Side-chain swaps in a minibinder against a bacterial VOC family protein

A methionine in a surface loop marks this site on the target, a bacterial VOC family protein. It belongs to a greasy patch beside a run of strands that mix polar and nonpolar side chains. All structures and binding outcomes here are computed predictions, and none comes from an assay.

Target: MTQLSAYLHFNGNCREAMIFYKECLGGELQLQVIGETPMADQMPSEMRDNILHSSLVKEGFSLLASDLMGEVRPIKGNTISLCLDCGSEKEINTYFANLSAGGEIEHPLKEEFWGAIYGEVTDRFGVKWLFNFDKNQQA

Starting binder: SKKKFKELKKRVKKRRFIFSMANLIALMKYYNLGDELYKSAVKQTKFIIKEMNKTPPENVDYDKILKKLKKKYGKSNKLIIKHFEQMINQ

That methionine is the target's Met39. The 90-residue binder lays its first helix across the strands and the patch, while its fourth helix meets the target's Glu36 to Met39. Each mutant is made from the reference, the best design so far, and compared with it.

Carrying p.Met28Asp+p.Leu79Phe+p.Gln86Ile, the binder is probably weaker than the reference. No reliable pose emerges. In the reference, binder Met28 and Leu79 rest on target Met39, and binder Gln86 hydrogen-bonds to the backbone of target Glu36. A charge against methionine could be costly, but the swaps cannot be judged separately.

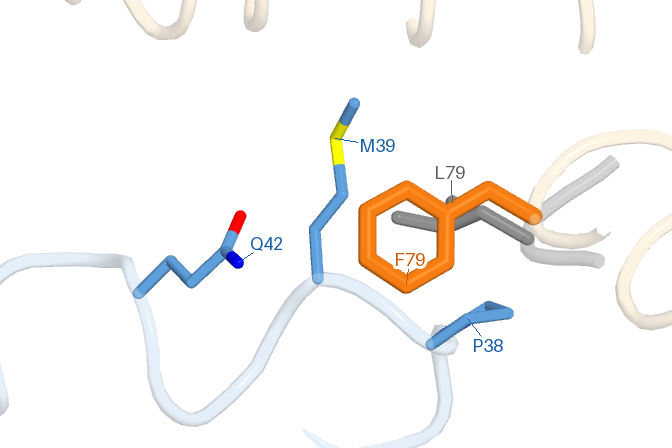
The p.Leu79Phe swap near target Pro38, Met39 and Gln42, with the old side chain gray, the new one orange and target residues blue. Only one of the repeated predictions is pictured each time, with dashes for its possible hydrogen bonds; only those that persist from model to model count as bonds in the text.

If the binder takes p.Val12Trp+p.Tyr31Phe+p.Leu33Phe, it is predicted to bind less strongly. Again its placement is uncertain. The original side chains touch target Val57, Met43 and Pro44, and Met39 and Gln42, respectively. Tryptophan may be too bulky for the valine's place, though that is a guess.

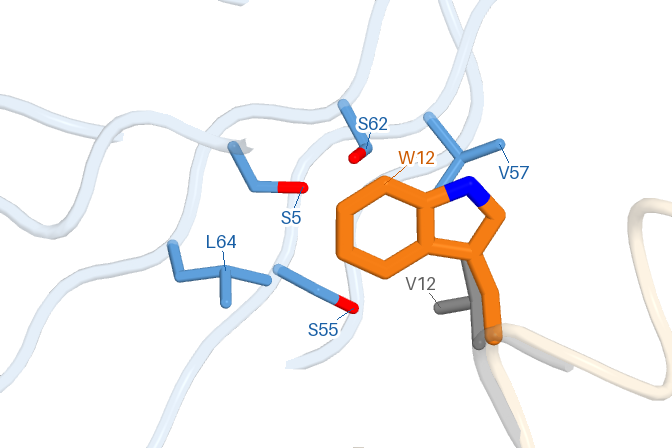
The p.Val12Trp swap, laid onto the earlier design's pose, near target Ser55, Val57 and Leu64.

The modelled interaction of the p.Lys82Phe+p.Gln90Asp mutant loses strength against the reference. Binder Lys82 ordinarily leans on target Pro38, and binder Gln90 hydrogen-bonds to target Gln32. Without a trustworthy pose, what replaces these contacts is unknown.

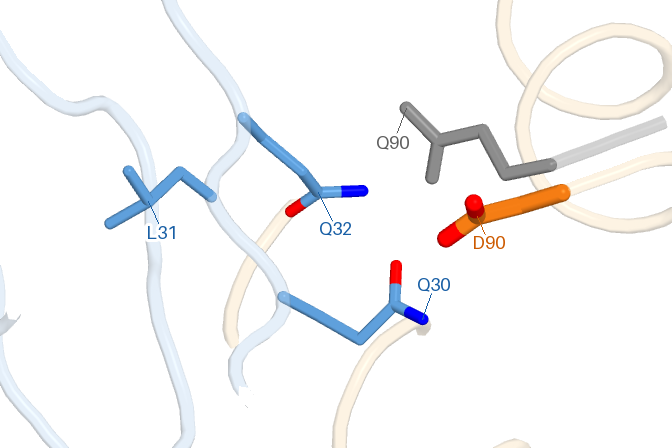
The p.Gln90Asp swap beside target Gln30, Leu31 and Gln32.

After p.Leu8Gln+p.Arg16Asn+p.Leu24Phe, the predicted affinity is higher. Binder position 8 trades contact with target Val57 for hydrogen bonds to the backbone of Lys58 and Phe61. Where the arginine lay across target Gln30, Gln32 and His53, Asn16 hydrogen-bonds to His53 and Ser55. Binder Phe24 adds target Pro38 to its packing against Met39 and Leu52, although binder Met28 leaves target Met39 and binder His83 leaves target Thr37. Any of the swaps could help, and together they become the reference.

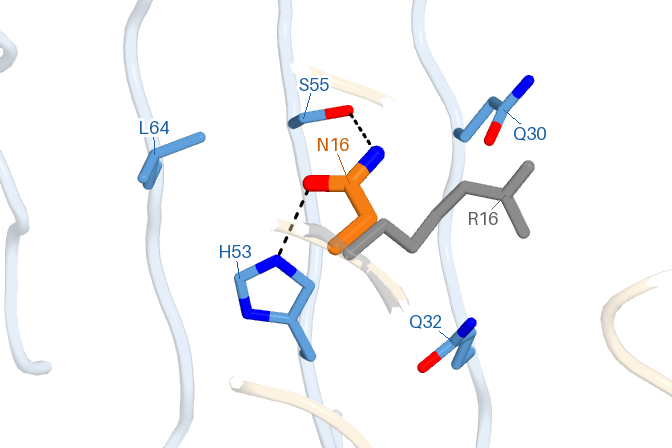
The p.Arg16Asn swap among target Gln30, Gln32, His53 and Ser55.

The swap p.Lys9Pro probably impairs binding. The binder's salt bridge to target Glu28 disappears, and proline only grazes target Val57. Binder Gln8 finds new partners, but Ser1 and Phe5 lose contacts with the target's Val57 to Glu59. Proline may disturb the helix as well as removing the charge.

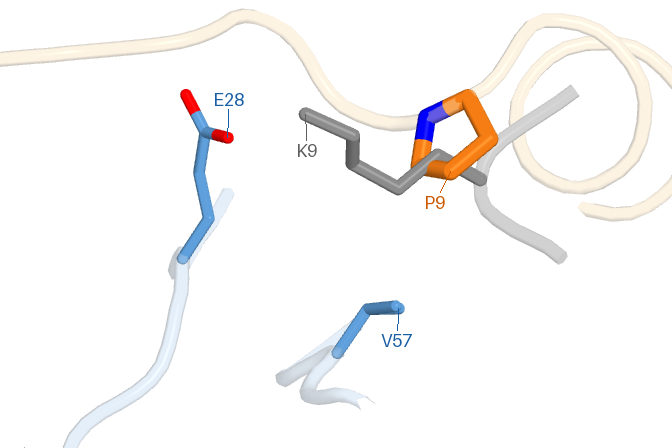
The p.Lys9Pro swap near target Glu28 and Val57.

Carrying p.Tyr30Arg+p.Leu33Ile+p.Lys82Phe, the binder is expected to be weaker. Binder Arg30 hydrogen-bonds to the backbone of target Leu68, giving up the tyrosine's packing on Met69 and Gly70. Binder Ile33 shifts from target Met43 toward Met39, and Phe82 stays on target Pro38. Binder Ala26 and Leu27 also lose target Met69, so uncovering that methionine may cost more than the new Leu68 contacts repay.

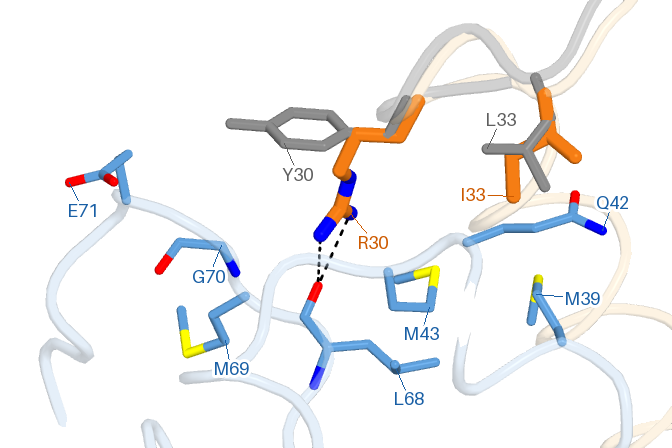
The p.Tyr30Arg and p.Leu33Ile swaps with target Met39, Gln42, Met43, Leu68 and Met69.

With p.Lys9Tyr, the binder is predicted to hold the target less strongly. Tyrosine merely brushes target Glu28 and Gln30. It fits a helix better than proline, so the missing salt bridge is the likeliest cause common to both mutants.

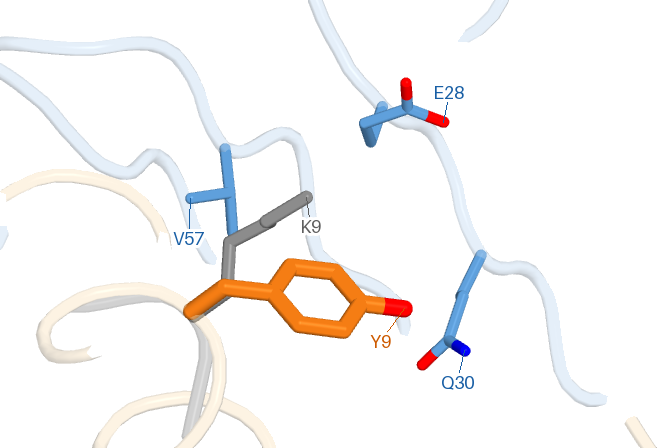
The p.Lys9Tyr swap facing target Glu28, Gln30 and Val57.

The computed interaction of the p.Arg15Glu mutant gains greatly in strength. The binder's arginine hydrogen-bonds to target Ser5 and Ser62 and lies against Leu64, whereas glutamate scarcely reaches Ser5, His53 and Leu64. The contacts do not explain the gain. Perhaps the long cation is awkward to bury, or glutamate eases repulsion within a helix rich in lysine and arginine. This mutant becomes the reference.

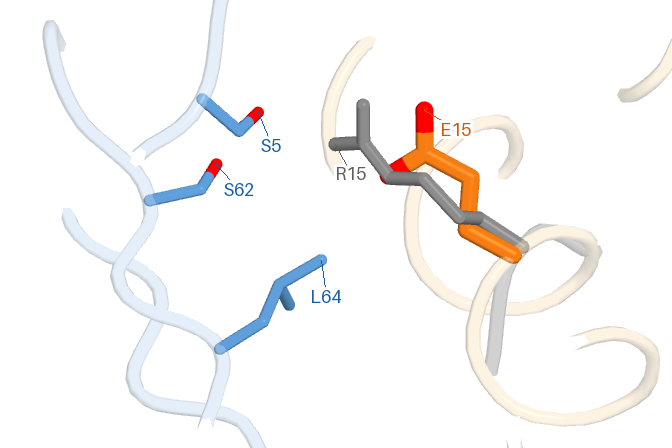
The p.Arg15Glu swap near target Ser5, Ser62 and Leu64.

After p.Phe5Val+p.Glu15Leu+p.Leu33Phe, the predicted affinity is lower. Binder Val5 keeps target Glu59 but loses Val57 and Lys58, which the ring covered. Binder Leu15 is as loosely engaged as the glutamate, and Phe33 adds target Met39 to Gln42 and Met43. Lost packing at position 5 is a plausible cause, as is the removal of charge at 15.

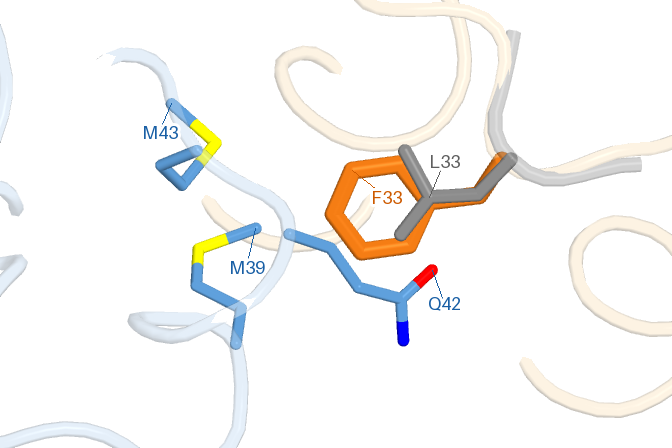
The p.Leu33Phe swap against target Met39, Gln42 and Met43.

The combination p.Lys9Ile+p.Arg11Glu+p.Tyr31Trp probably impairs binding severely. The salt bridge to target Glu28 goes again, and binder Glu11 retains little of the arginine's contact with target Gln3. Binder Trp31 covers target Met43, Pro44 and Met47 as tyrosine does. The drop exceeds those from swapping Lys9 alone, so the other swaps may contribute.

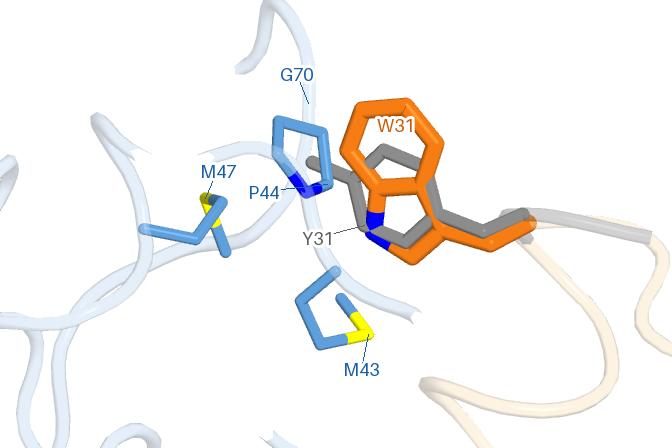
The p.Tyr31Trp swap beside target Met43, Pro44 and Met47.

Carrying p.Lys82Arg+p.Gln86Leu, the binder probably binds much like the reference, which stays. Both binder positions still rest on target Pro38, but leucine cannot hydrogen-bond to the backbone of target Glu36. That bond appears dispensable.

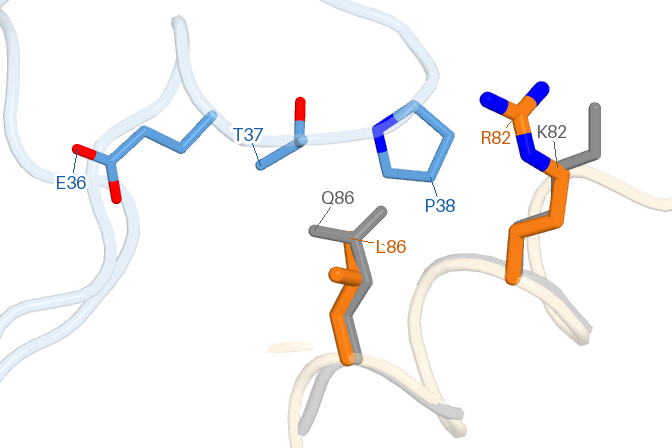
The p.Lys82Arg and p.Gln86Leu swaps along target Glu36, Thr37 and Pro38.

If the binder takes p.Gln86Met alone, it is expected to bind about as strongly. Methionine lies on target Thr37, giving up the Glu36 bond and the Pro38 contact. This edge seems to accept polar and nonpolar side chains alike, and the glutamine stays.

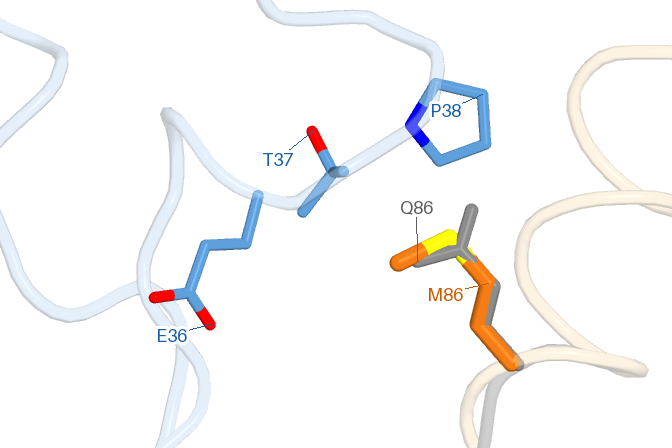
The p.Gln86Met swap next to target Glu36, Thr37 and Pro38.

The modelled interaction of the p.Phe19His+p.Ala26Asp mutant gains strength. Binder His19 keeps the phenylalanine's contacts with target Tyr7 and His53 but drops Leu64, while binder Asp26 touches target Met69 as alanine does. No new contact accounts for the gain. A smaller polar ring may suit those polar aromatics, or the acid may temper the binder's positive charge. Both swaps enter the reference.

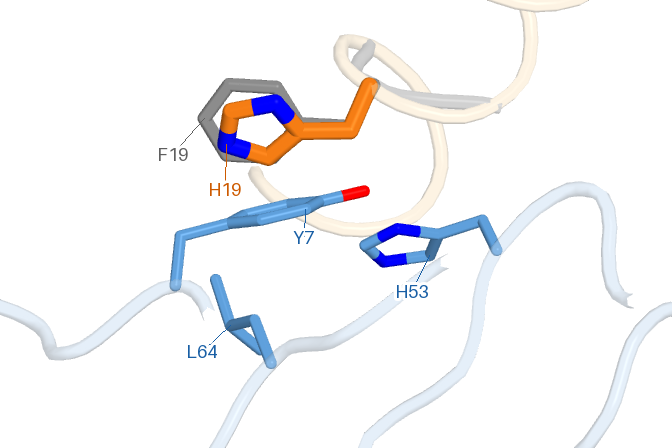
The p.Phe19His swap among target Tyr7, His53 and Leu64.

After p.Asn16Ser+p.His83Leu, the predicted affinity is about the same. Binder Ser16 keeps the hydrogen bond to target His53 but loses those the asparagine now makes to Gln30 and Ser55. Binder Leu83 adds target Thr37 to Pro38, while binder Phe24 gains packing and Leu27 loses some. The reference stands.

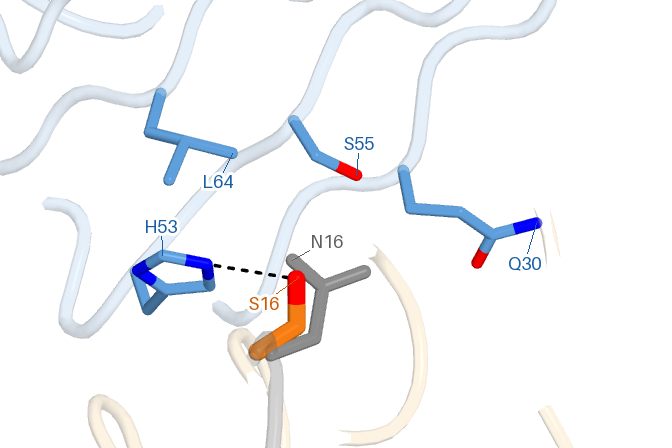
The p.Asn16Ser swap, made together with p.His83Leu, near target Gln30, His53 and Ser55.

On its own, p.Asn16Ser probably makes little difference to binding. Serine again bonds to target His53, and binder Glu15 settles against target Leu64. A small polar side chain reaching the histidine seems sufficient, and by comparison p.His83Leu looks roughly neutral too. Asn16 stays.

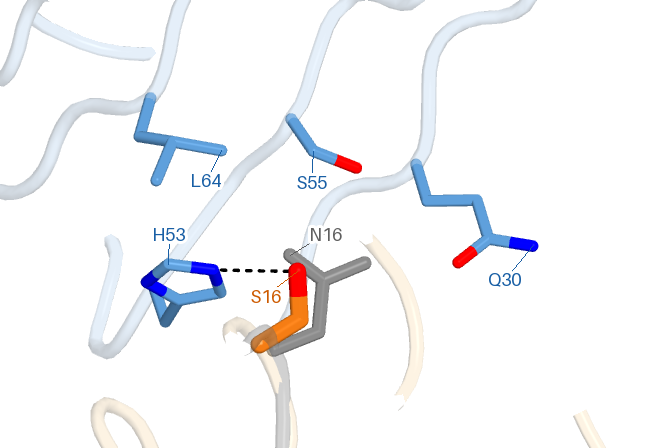
The lone p.Asn16Ser swap with target Gln30, His53, Ser55 and Leu64.

Carrying p.Val12Gln+p.Asp26Met, the binder is probably weaker. Binder Gln12 still touches target Val57 and adds a hydrogen bond to Ser62, but binder Asn16 loses its bond to target Gln30. Binder Met26 stays on target Met69. Either the longer side chain at 12 or the loss of the acid at 26 could be responsible.

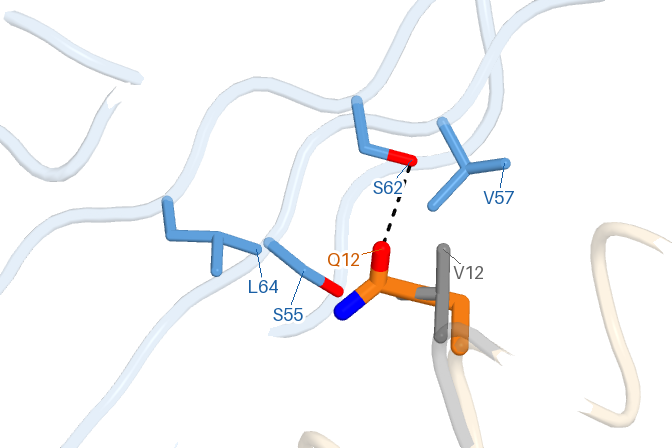
The p.Val12Gln swap near target Ser55, Val57 and Ser62.

If the binder takes p.Asn16Phe, it is predicted to bind less strongly. The ring spreads over target Gln30, Gln32 and His53 to Ser55 but forms none of the asparagine's hydrogen bonds, and binder Phe5 slips off target Val57. Since serine is tolerated, the likely trouble is nonpolar bulk on a polar surface.

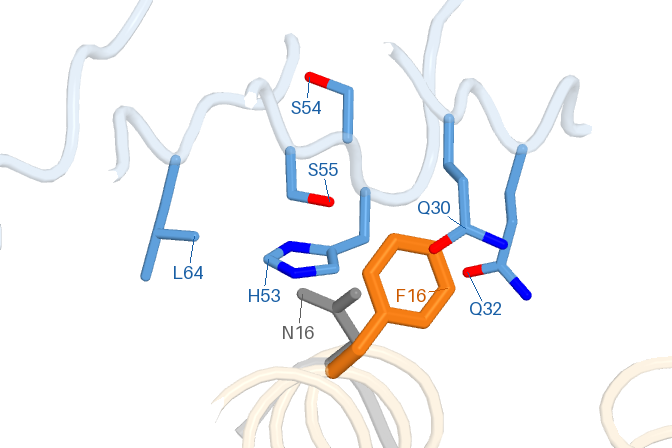
The p.Asn16Phe swap over target Gln30, Gln32, His53, Ser54 and Ser55.

The best design overall is p.Leu8Gln+p.Arg15Glu+p.Arg16Asn+p.Phe19His+p.Leu24Phe+p.Ala26Asp. It is predicted to bind far better than the starting binder, and its modelled interface is confident.

Final binder: SKKKFKEQKKRVKKENFIHSMANFIDLMKYYNLGDELYKSAVKQTKFIIKEMNKTPPENVDYDKILKKLKKKYGKSNKLIIKHFEQMINQ

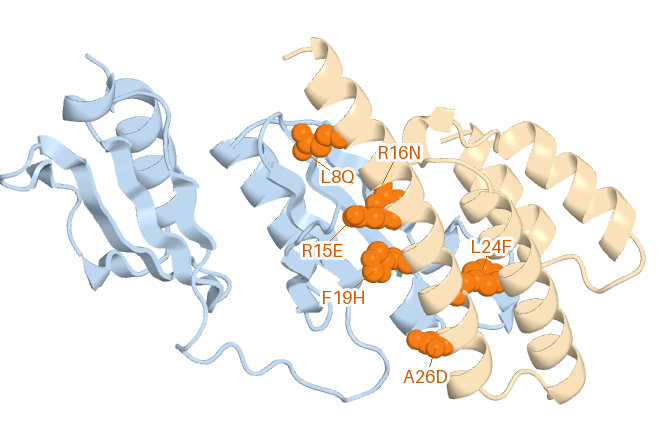
The whole final complex, target pale blue and binder pale orange, with side chains that differ from the start as orange spheres.

Along the target's strands, the predictions favor lysine at binder position 9 to pair with target Glu28, and a small hydrogen-bonding residue at 16, asparagine or serine, facing target His53. At binder position 15 they strongly prefer glutamate to arginine, despite its sparse contact. Binder Gln8, which bonds to target backbone, His19, which rests on target Tyr7 and His53, and Asp26 all belong to favored combinations, though none is tested alone. Binder Phe5 and Val12 cover target Val57, while the untested Ser20 and Asn23 hydrogen-bond to target Gln32 and Tyr7, respectively.

At the greasy patch, the favored design sets nonpolar and aromatic side chains at binder positions 24, 27, 28, 31 and 33 against target Met39, Met43 and their neighbors, with Leu27 also covering target Met69. Binder positions 83 and 86, near target Pro38, look tolerant. The predictions argue against removing the charge at binder position 9, placing a bulky nonpolar ring at 16, or assuming that extra contacts mean tighter binding.